Mutations in a nanobody designed against a PIN domain protein

The target is a PIN domain-containing protein from Alphaproteobacteria. Its site is largely helical and comprises L20, I21, A28, Q29, A32, D62, A63, A66, W67, D69, L70, S73 and D74, together with the loop residues S23, E24, L59 and D60.

Target sequence: MRCGVATSRPFFDTNVLVYLIASESARAQRSAAIMAAGGCVSVQVLNEFVSVTRRKQSLDWDAVEAWLDLFRSDLTVVPMTSETQARATAIARRRQINIYDATILAAAEQAGCDVVFTEDLQHGQVIGGLTIRNPFLDP

Starting nanobody sequence: QVQLVETGGGLVQPGGSLRLSCTASGFTVEDYDMTWYRQAPGKQRELVAVIFAVLNRTNYTDSVRGRFTISRDNTKNMVYLQMNSLKPEDTAVYYCNVMGNDSWGQGTQVTVSS

Modelled complex:
């Protein structure tokens, strides 16, 4: 098992995936680099990818499905359960963050991740066992 | 000027092979996700194959997986579609494009018939 055996288990927020198809090549290369050894996403992240790429990049459904197939092949897709949702609500309330960011954290905890790559939370913050990193701030 | 020109189509018997070529000018194919689509008469255009630039990976629609291979030659700025074990249902006009672009060339006709 190659993707599940690493010294770090990262979780990727939606923009990490979206930048793979964006015209800004530096961000795409950075996304590819942090994903190279595998990692995790949630069903919510994949649904958000569909929404963003259909609306903002106007990708046709065939193109979106081609990306989703690749993501499901290369990444661990964390299922979303009522337990995941309950944990997300608890995090959102305690940390006073929106439910979608809290769901990212809950899914990452469920998957046993140690790092969450996102632009939407404070870089360097530690929440439970998760280190938050914005991979696009590093020179 | 950005242009994509498809060549290599033709008439072939079932079980035969063809190689389609896509010559790109005005941009570098290595930097973009490149696709082949096809459109049969009376049907919607559908994605057949993609080669992802930054990930350097490929994907295919289920009906062609294992039979078709997309590739590129960055020194010639070209994209290819190798089509093996052709079936009558592969009959269509084939188009090369940059993923997400909605401007289409003339395409190249592939006809598979006994």
């Amino acid at each position: 098992m190659r993707c599940g055996v690493a010294t770090s288990r990262p979780f990727f927020d939606t923009n990490v995936l979206v930048y793979l198809i964006a015209s800004e090549s530096a961000r795409a290369q950075r996304s590819a680099a942090i994903m190279a050894a595998g990692g995790c996403v949630s069903v919510q992240v994949l649904n958000e990818f569909v929404s963003v790429t259909r609306r903002k990049q106007s990708l046709d459904w065939d193109a979106v499905e081609a990306w989703l197939d690749l993501f499901r092949s290369d990444l661990t897709v964390v299922p979303m359960t009522s337990e995941t949702q309950a944990r997300a609500t608890a995090i959102a309330r305690r940390r006073q963050i929106n439910i979608y960011d809290a769901t990212i954290l809950a899914a990452a905890e469920q998957a046993g991740c140690d790092v969450v790559f996102t632009e939407d939370l404070q870089h360097g913050q530690v929440i439970g066992g998760l280190t938050i990193r914005n991979p696009f701030l590093d020179p | 000027q950005v242009q994509l020109v498809e060549t290599g189509g033709g008439l072939v018997q079932p079980g035969g092979s063809l190689r389609l070529s896509c010559t790109a000018s005005g941009f570098t194919v290595e930097d973009y996700d490149m696709t082949w689509y096809r459109q049969a008469p009376g049907k919607q255009r559908e994605l057949v194959a993609v080669i992802f630039a930054v990930l350097n990976r490929t994907n295919y629609t289920d009906s062609v997986r294992g039979r078709f291979t997309i590739s590129r030659d960055n020194t010639k700025n070209m994209v290819y579609l190798q089509m093996n074990s052709l079936k009558p249902e592969d009959t269509a006009v084939y188009y090369c494009n940059v993923m997400g672009n909605d401007s289409w060339g003339q395409g190249t006709q592939v006809t598979v018939s006994s």

All structures here are computed, and each change in binding reflects how a structure prediction model scores the variant's interface, not a measurement. Residues are numbered sequentially along each chain, without an antibody numbering scheme.

In the starting model, the binder's CDR2 residues F52, V54 and L55 cover a mostly nonpolar stretch of the target's helices, with R57 and N59 making polar contacts alongside. From CDR3, M99 rests on the target's A63 and W67, while framework residues Y37 and L47 hydrogen-bond to the target's D60 and D62. Each mutant is compared with the parent sequence, meaning the best design up to that point, and all mutations are in the binder.

Mutating N to R at position 59, in CDR2, is predicted to improve binding. The asparagine hydrogen-bonds to the backbone of the target's A66, whereas the arginine lies against the target's D69 and L70 and forms a salt bridge with D69. A long, positively charged side chain probably suits this acidic stretch better than a short, neutral one. This mutant becomes the parent sequence.

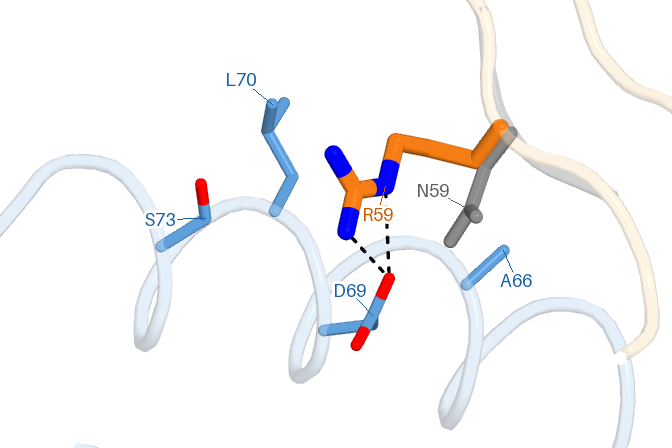
N to R at position 59, with the old side chain in gray, the new one in orange and the target's A66, D69, L70 and S73 in blue. These views use one predicted model apiece and draw its polar contacts as dashes; some don't hold up in repeat predictions, and the text doesn't count them.

With Y to F at position 32, in CDR1, the modelled interface is essentially unchanged. The tyrosine only grazes the target's S23, and the phenylalanine only grazes its E24. The hydroxyl group appears to contribute little, and the parent sequence keeps Y32.

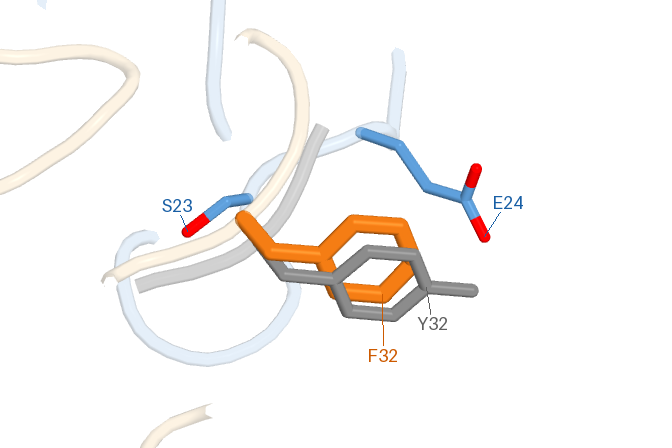
Y to F at position 32, beside the target's S23 and E24.

For R to H at position 57, in CDR2, the predicted effect is negative. Both side chains lie against the target's L70, but the salt bridge to its D74 gives way to a hydrogen bond. Histidine is shorter and mostly uncharged at neutral pH, so it is probably a poorer partner for the carboxylate. An added contact between the binder's V54 and the target's A32 does not compensate, and R57 stays.

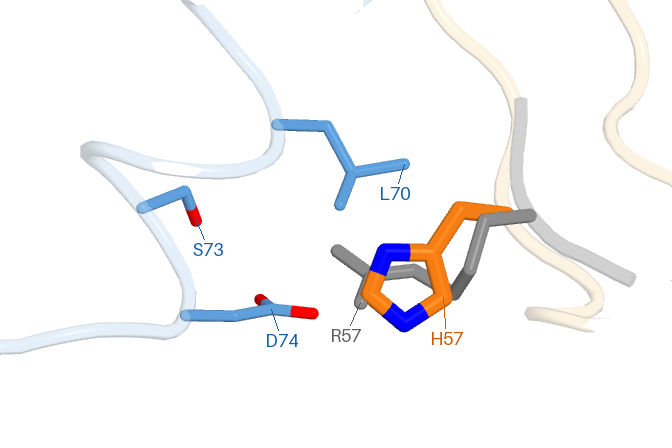
R to H at position 57, with the target's L70, S73 and D74.

The mutant with M to S at position 99, in CDR3, is far inferior by the score. Methionine covers the target's A63 and W67, while serine reaches neither and merely brushes its I21. A small polar side chain presumably leaves this hydrophobic surface unfilled. The mutation is discarded.

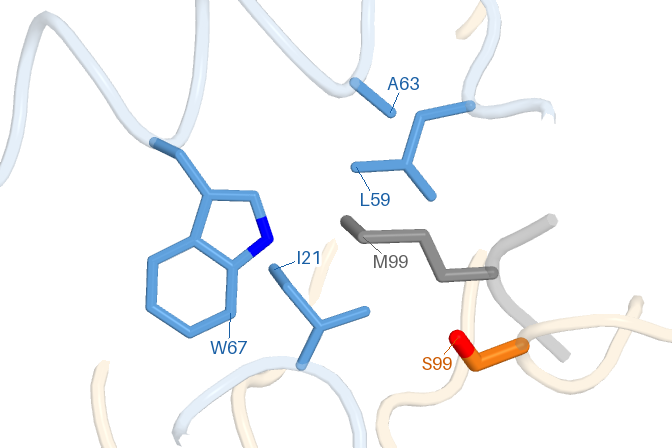
M to S at position 99, with the target's I21, L59, A63 and W67.

Changing F to M at position 52, in CDR2, is predicted to impair binding severely. The phenylalanine sits against the target's A66, W67 and L70, and with methionine the model cannot place the nanobody reliably. There are thus no new contacts to interpret, but a flexible chain may be a poor substitute for a broad, rigid ring. F52 is retained.

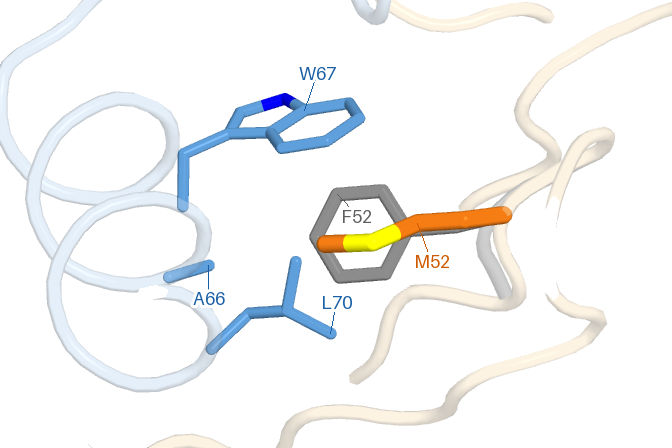
F to M at position 52, with the target's A66, W67 and L70.

The modelled interface deteriorates with I to be found in place of F, that is, F to I at position 52. Isoleucine keeps the contact with the target's W67 but misses A66 and L70, and the binder's L55 also loses touch with W67. New contacts from the binder's D31 backbone to the target's E24, and from V54 to the target's A32, do not offset this. Hydrophobicity alone seems insufficient here, and the parent sequence stands.

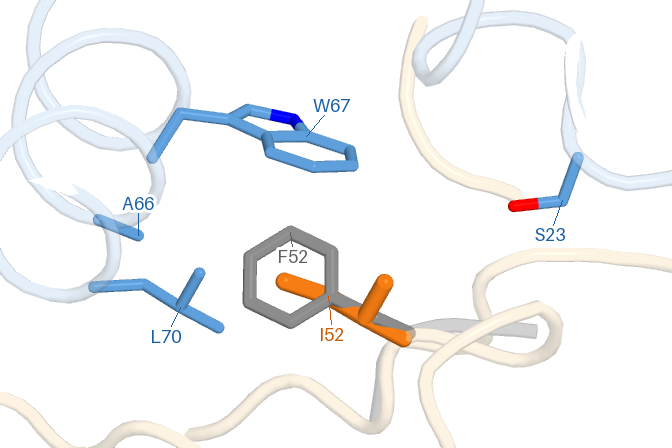
F to I at position 52, with the target's S23, A66, W67 and L70.

G to L at position 100, in CDR3, has a neutral predicted effect. Glycine hardly reaches the target's L59, whereas leucine rests against both I21 and L59, and the binder's V54 again picks up the target's A32. The contacts do not explain why this extra packing brings no gain. The mutation is not carried forward.

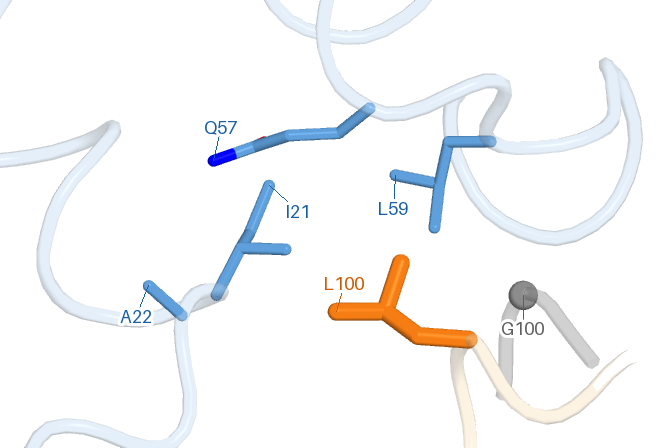
G to L at position 100, with the target's I21, A22, Q57 and L59.

For V to G at position 54, in CDR2, the predicted effect is strongly negative. In the parent model, valine lies against the target's S23 and A28. Glycine makes only glancing contact with the target's A32, and the binder's L55 comes away from W67. Removing the side chain probably both leaves a gap and loosens the loop, so V54 remains.

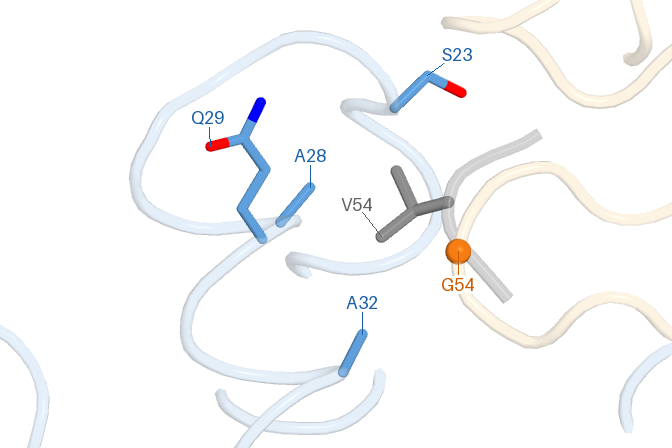
V to G at position 54, with the target's S23, A28, Q29 and A32.

The mutant with D to L at position 31, in CDR1, is superior by the score. The aspartate places a negative charge near the target's E24, which is also negative. With leucine, the two backbones hydrogen-bond at this point, and the binder's V54 gains contact with the target's A32. Since the new bond does not involve the leucine side chain, relief of charge repulsion is the likelier explanation. L31 joins R59 in the parent sequence.

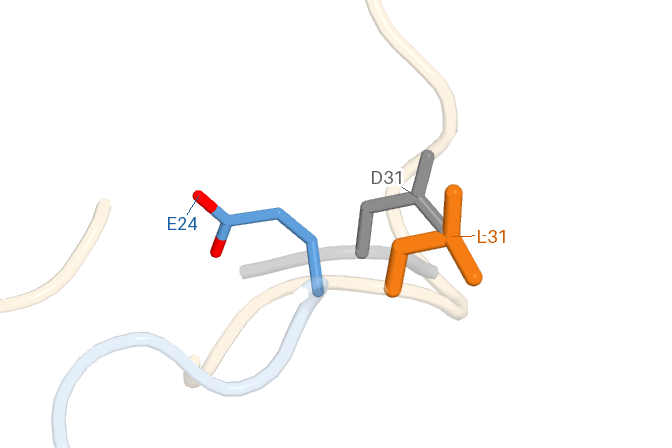
D to L at position 31, beside the target's E24.

Combining F to M at position 52 with V to A at position 54 makes the modelled interface deteriorate sharply. In the parent, F52 covers the target's A66, W67 and L70, and V54 covers its A28, Q29 and A32; the double mutant has no dependable docked arrangement. M52 had a similar effect alone in an earlier parent, so the part played by A54 cannot be judged. Neither mutation is kept.

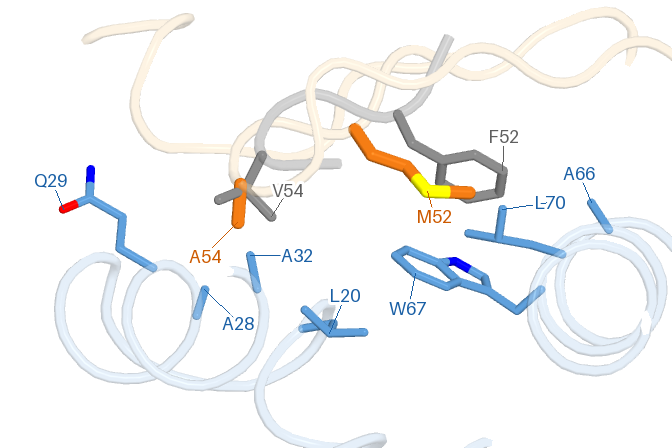
F to M at position 52 and V to A at position 54, with the target's L20, A28, Q29, A32, A66, W67 and L70.

A to L at position 53, in CDR2, is predicted to impair binding. Leucine presses against the target's S23, which alanine scarcely touches, but the binder's V54 loses the target's Q29 and L55 loses W67. The added bulk may push the loop away from more useful contacts. The parent sequence keeps A53.

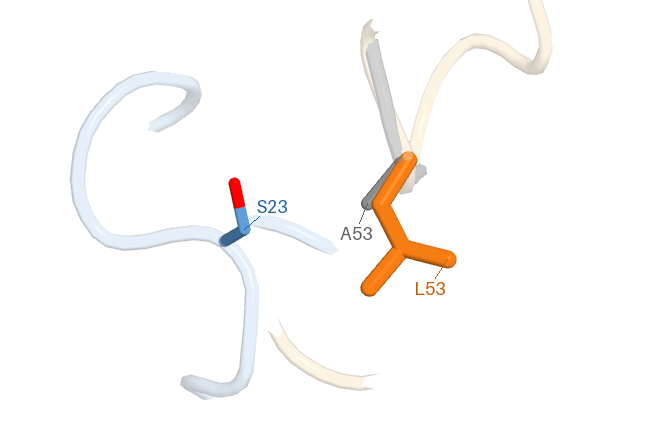
A to L at position 53, beside the target's S23.

With F to D at position 52, the predicted effect is heavily negative. The ring's contacts with the target's A66, W67 and L70 give way to a complex that the model cannot define with confidence. A short, charged side chain is presumably costly to bury against this nonpolar patch, and the mutant is set aside.

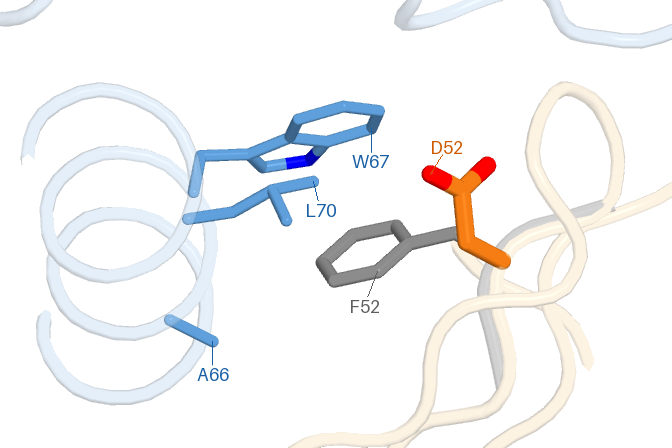
F to D at position 52, with the mutant laid onto the earlier design's pose beside the target's A66, W67 and L70.

R to N at position 57 gives a mutant that is inferior by the score. Asparagine still touches the target's L70 but forms no salt bridge with D74, which pairs with the binder's R59 instead. In CDR1, a hydrogen bond to the target's S23 is lost from D33 and gained by the L31 backbone. As with histidine, the result suggests that position 57 needs its own positive charge, and R57 is preserved.

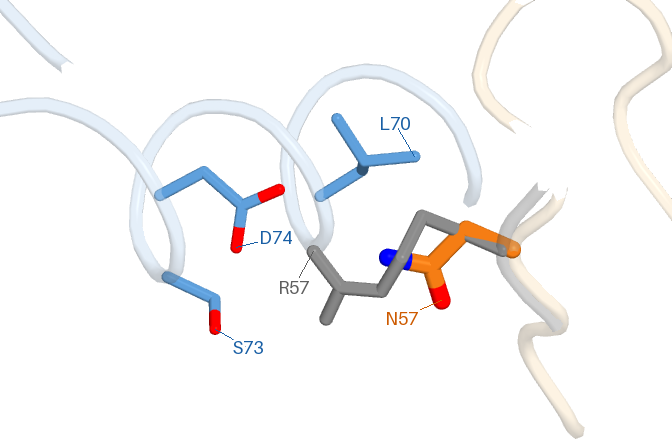
R to N at position 57, with the target's L70, S73 and D74.

Mutating Y to H at position 32 leaves predicted binding about the same. In this parent the tyrosine rests on the target's E24, while histidine makes no consistent contact. That packing seems dispensable, and the parent sequence is unchanged.

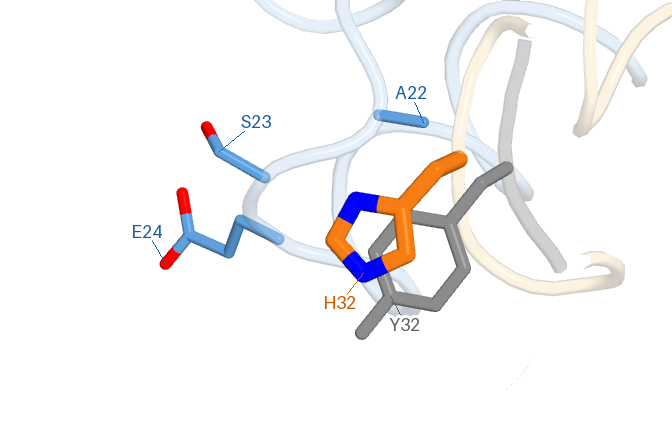
Y to H at position 32, with the target's A22, S23 and E24.

When D to N at position 33, in CDR1, is paired with R to K at position 57, the modelled interface improves. The aspartate hydrogen-bonds to the target's S23. The asparagine bonds to S23 through its backbone, adds a hydrogen bond to the backbone of the target's I21 and lies against W67, plausibly because an amide can donate hydrogen bonds and is easier to bury than a carboxylate. Lysine preserves the arginine's contact with the target's L70 and its salt bridge to D74. The binder's L31 backbone also bonds to S23 and R59 gains a salt bridge to D74, although both contacts appeared in the inferior N57 mutant too. Neither mutation is tested alone, so the gain belongs to the pair, and both are carried forward.

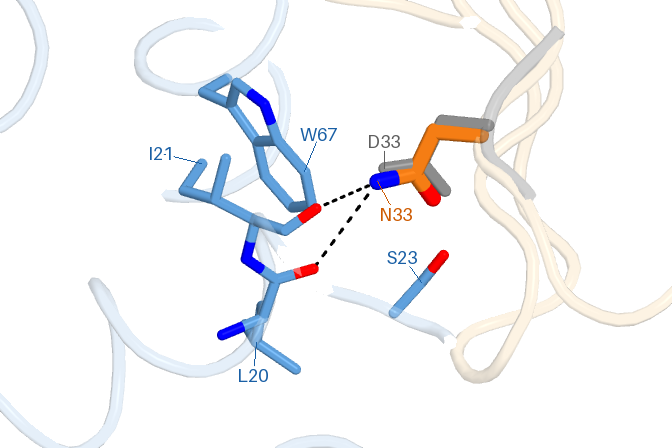
D to N at position 33, with the target's L20, I21, S23 and W67.

This double mutant is the best design overall, differing from the start by L31, N33, K57 and R59. It is far superior to the start by the score, and its interface is predicted with confidence.

Final nanobody sequence: QVQLVETGGGLVQPGGSLRLSCTASGFTVELYNMTWYRQAPGKQRELVAVIFAVLNKTRYTDSVRGRFTISRDNTKNMVYLQMNSLKPEDTAVYYCNVMGNDSWGQGTQVTVSS

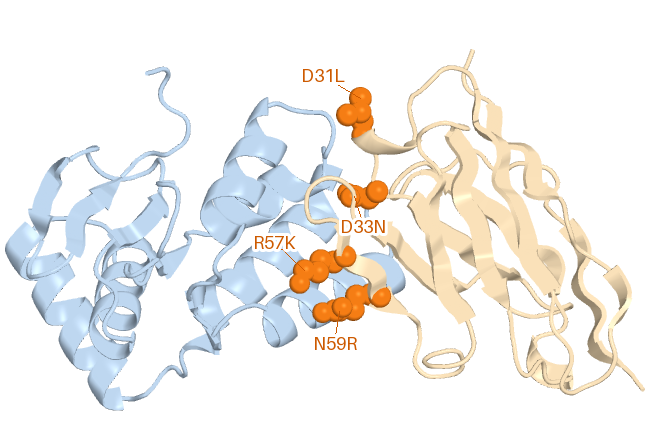
The whole final complex, with the target in pale blue, the binder in pale orange and the side chains that differ from the start as orange spheres.

For this target, the predictions favor a hydrophobic center on the binder: an aromatic F52 against the target's A66, W67 and L70, a long nonpolar M99 against its A63 and W67, and V54 against its A28, Q29 and A32. The binder's L55, Y37 and L47 also make contacts, but are untested. Beside this center, long cationic side chains at binder positions 57 and 59 are favored for the target's D69 and D74. Near the target's I21, S23 and E24, the preference is for an uncharged residue at binder position 31 and possibly an amide at 33, while positions 32 and 100 tolerate the changes tried without benefit. The predictions disfavor replacing the ring at 52, cutting back the side chains at 54 or 99, adding bulk at 53, removing the charge at 57, and placing an acidic residue next to the target's E24.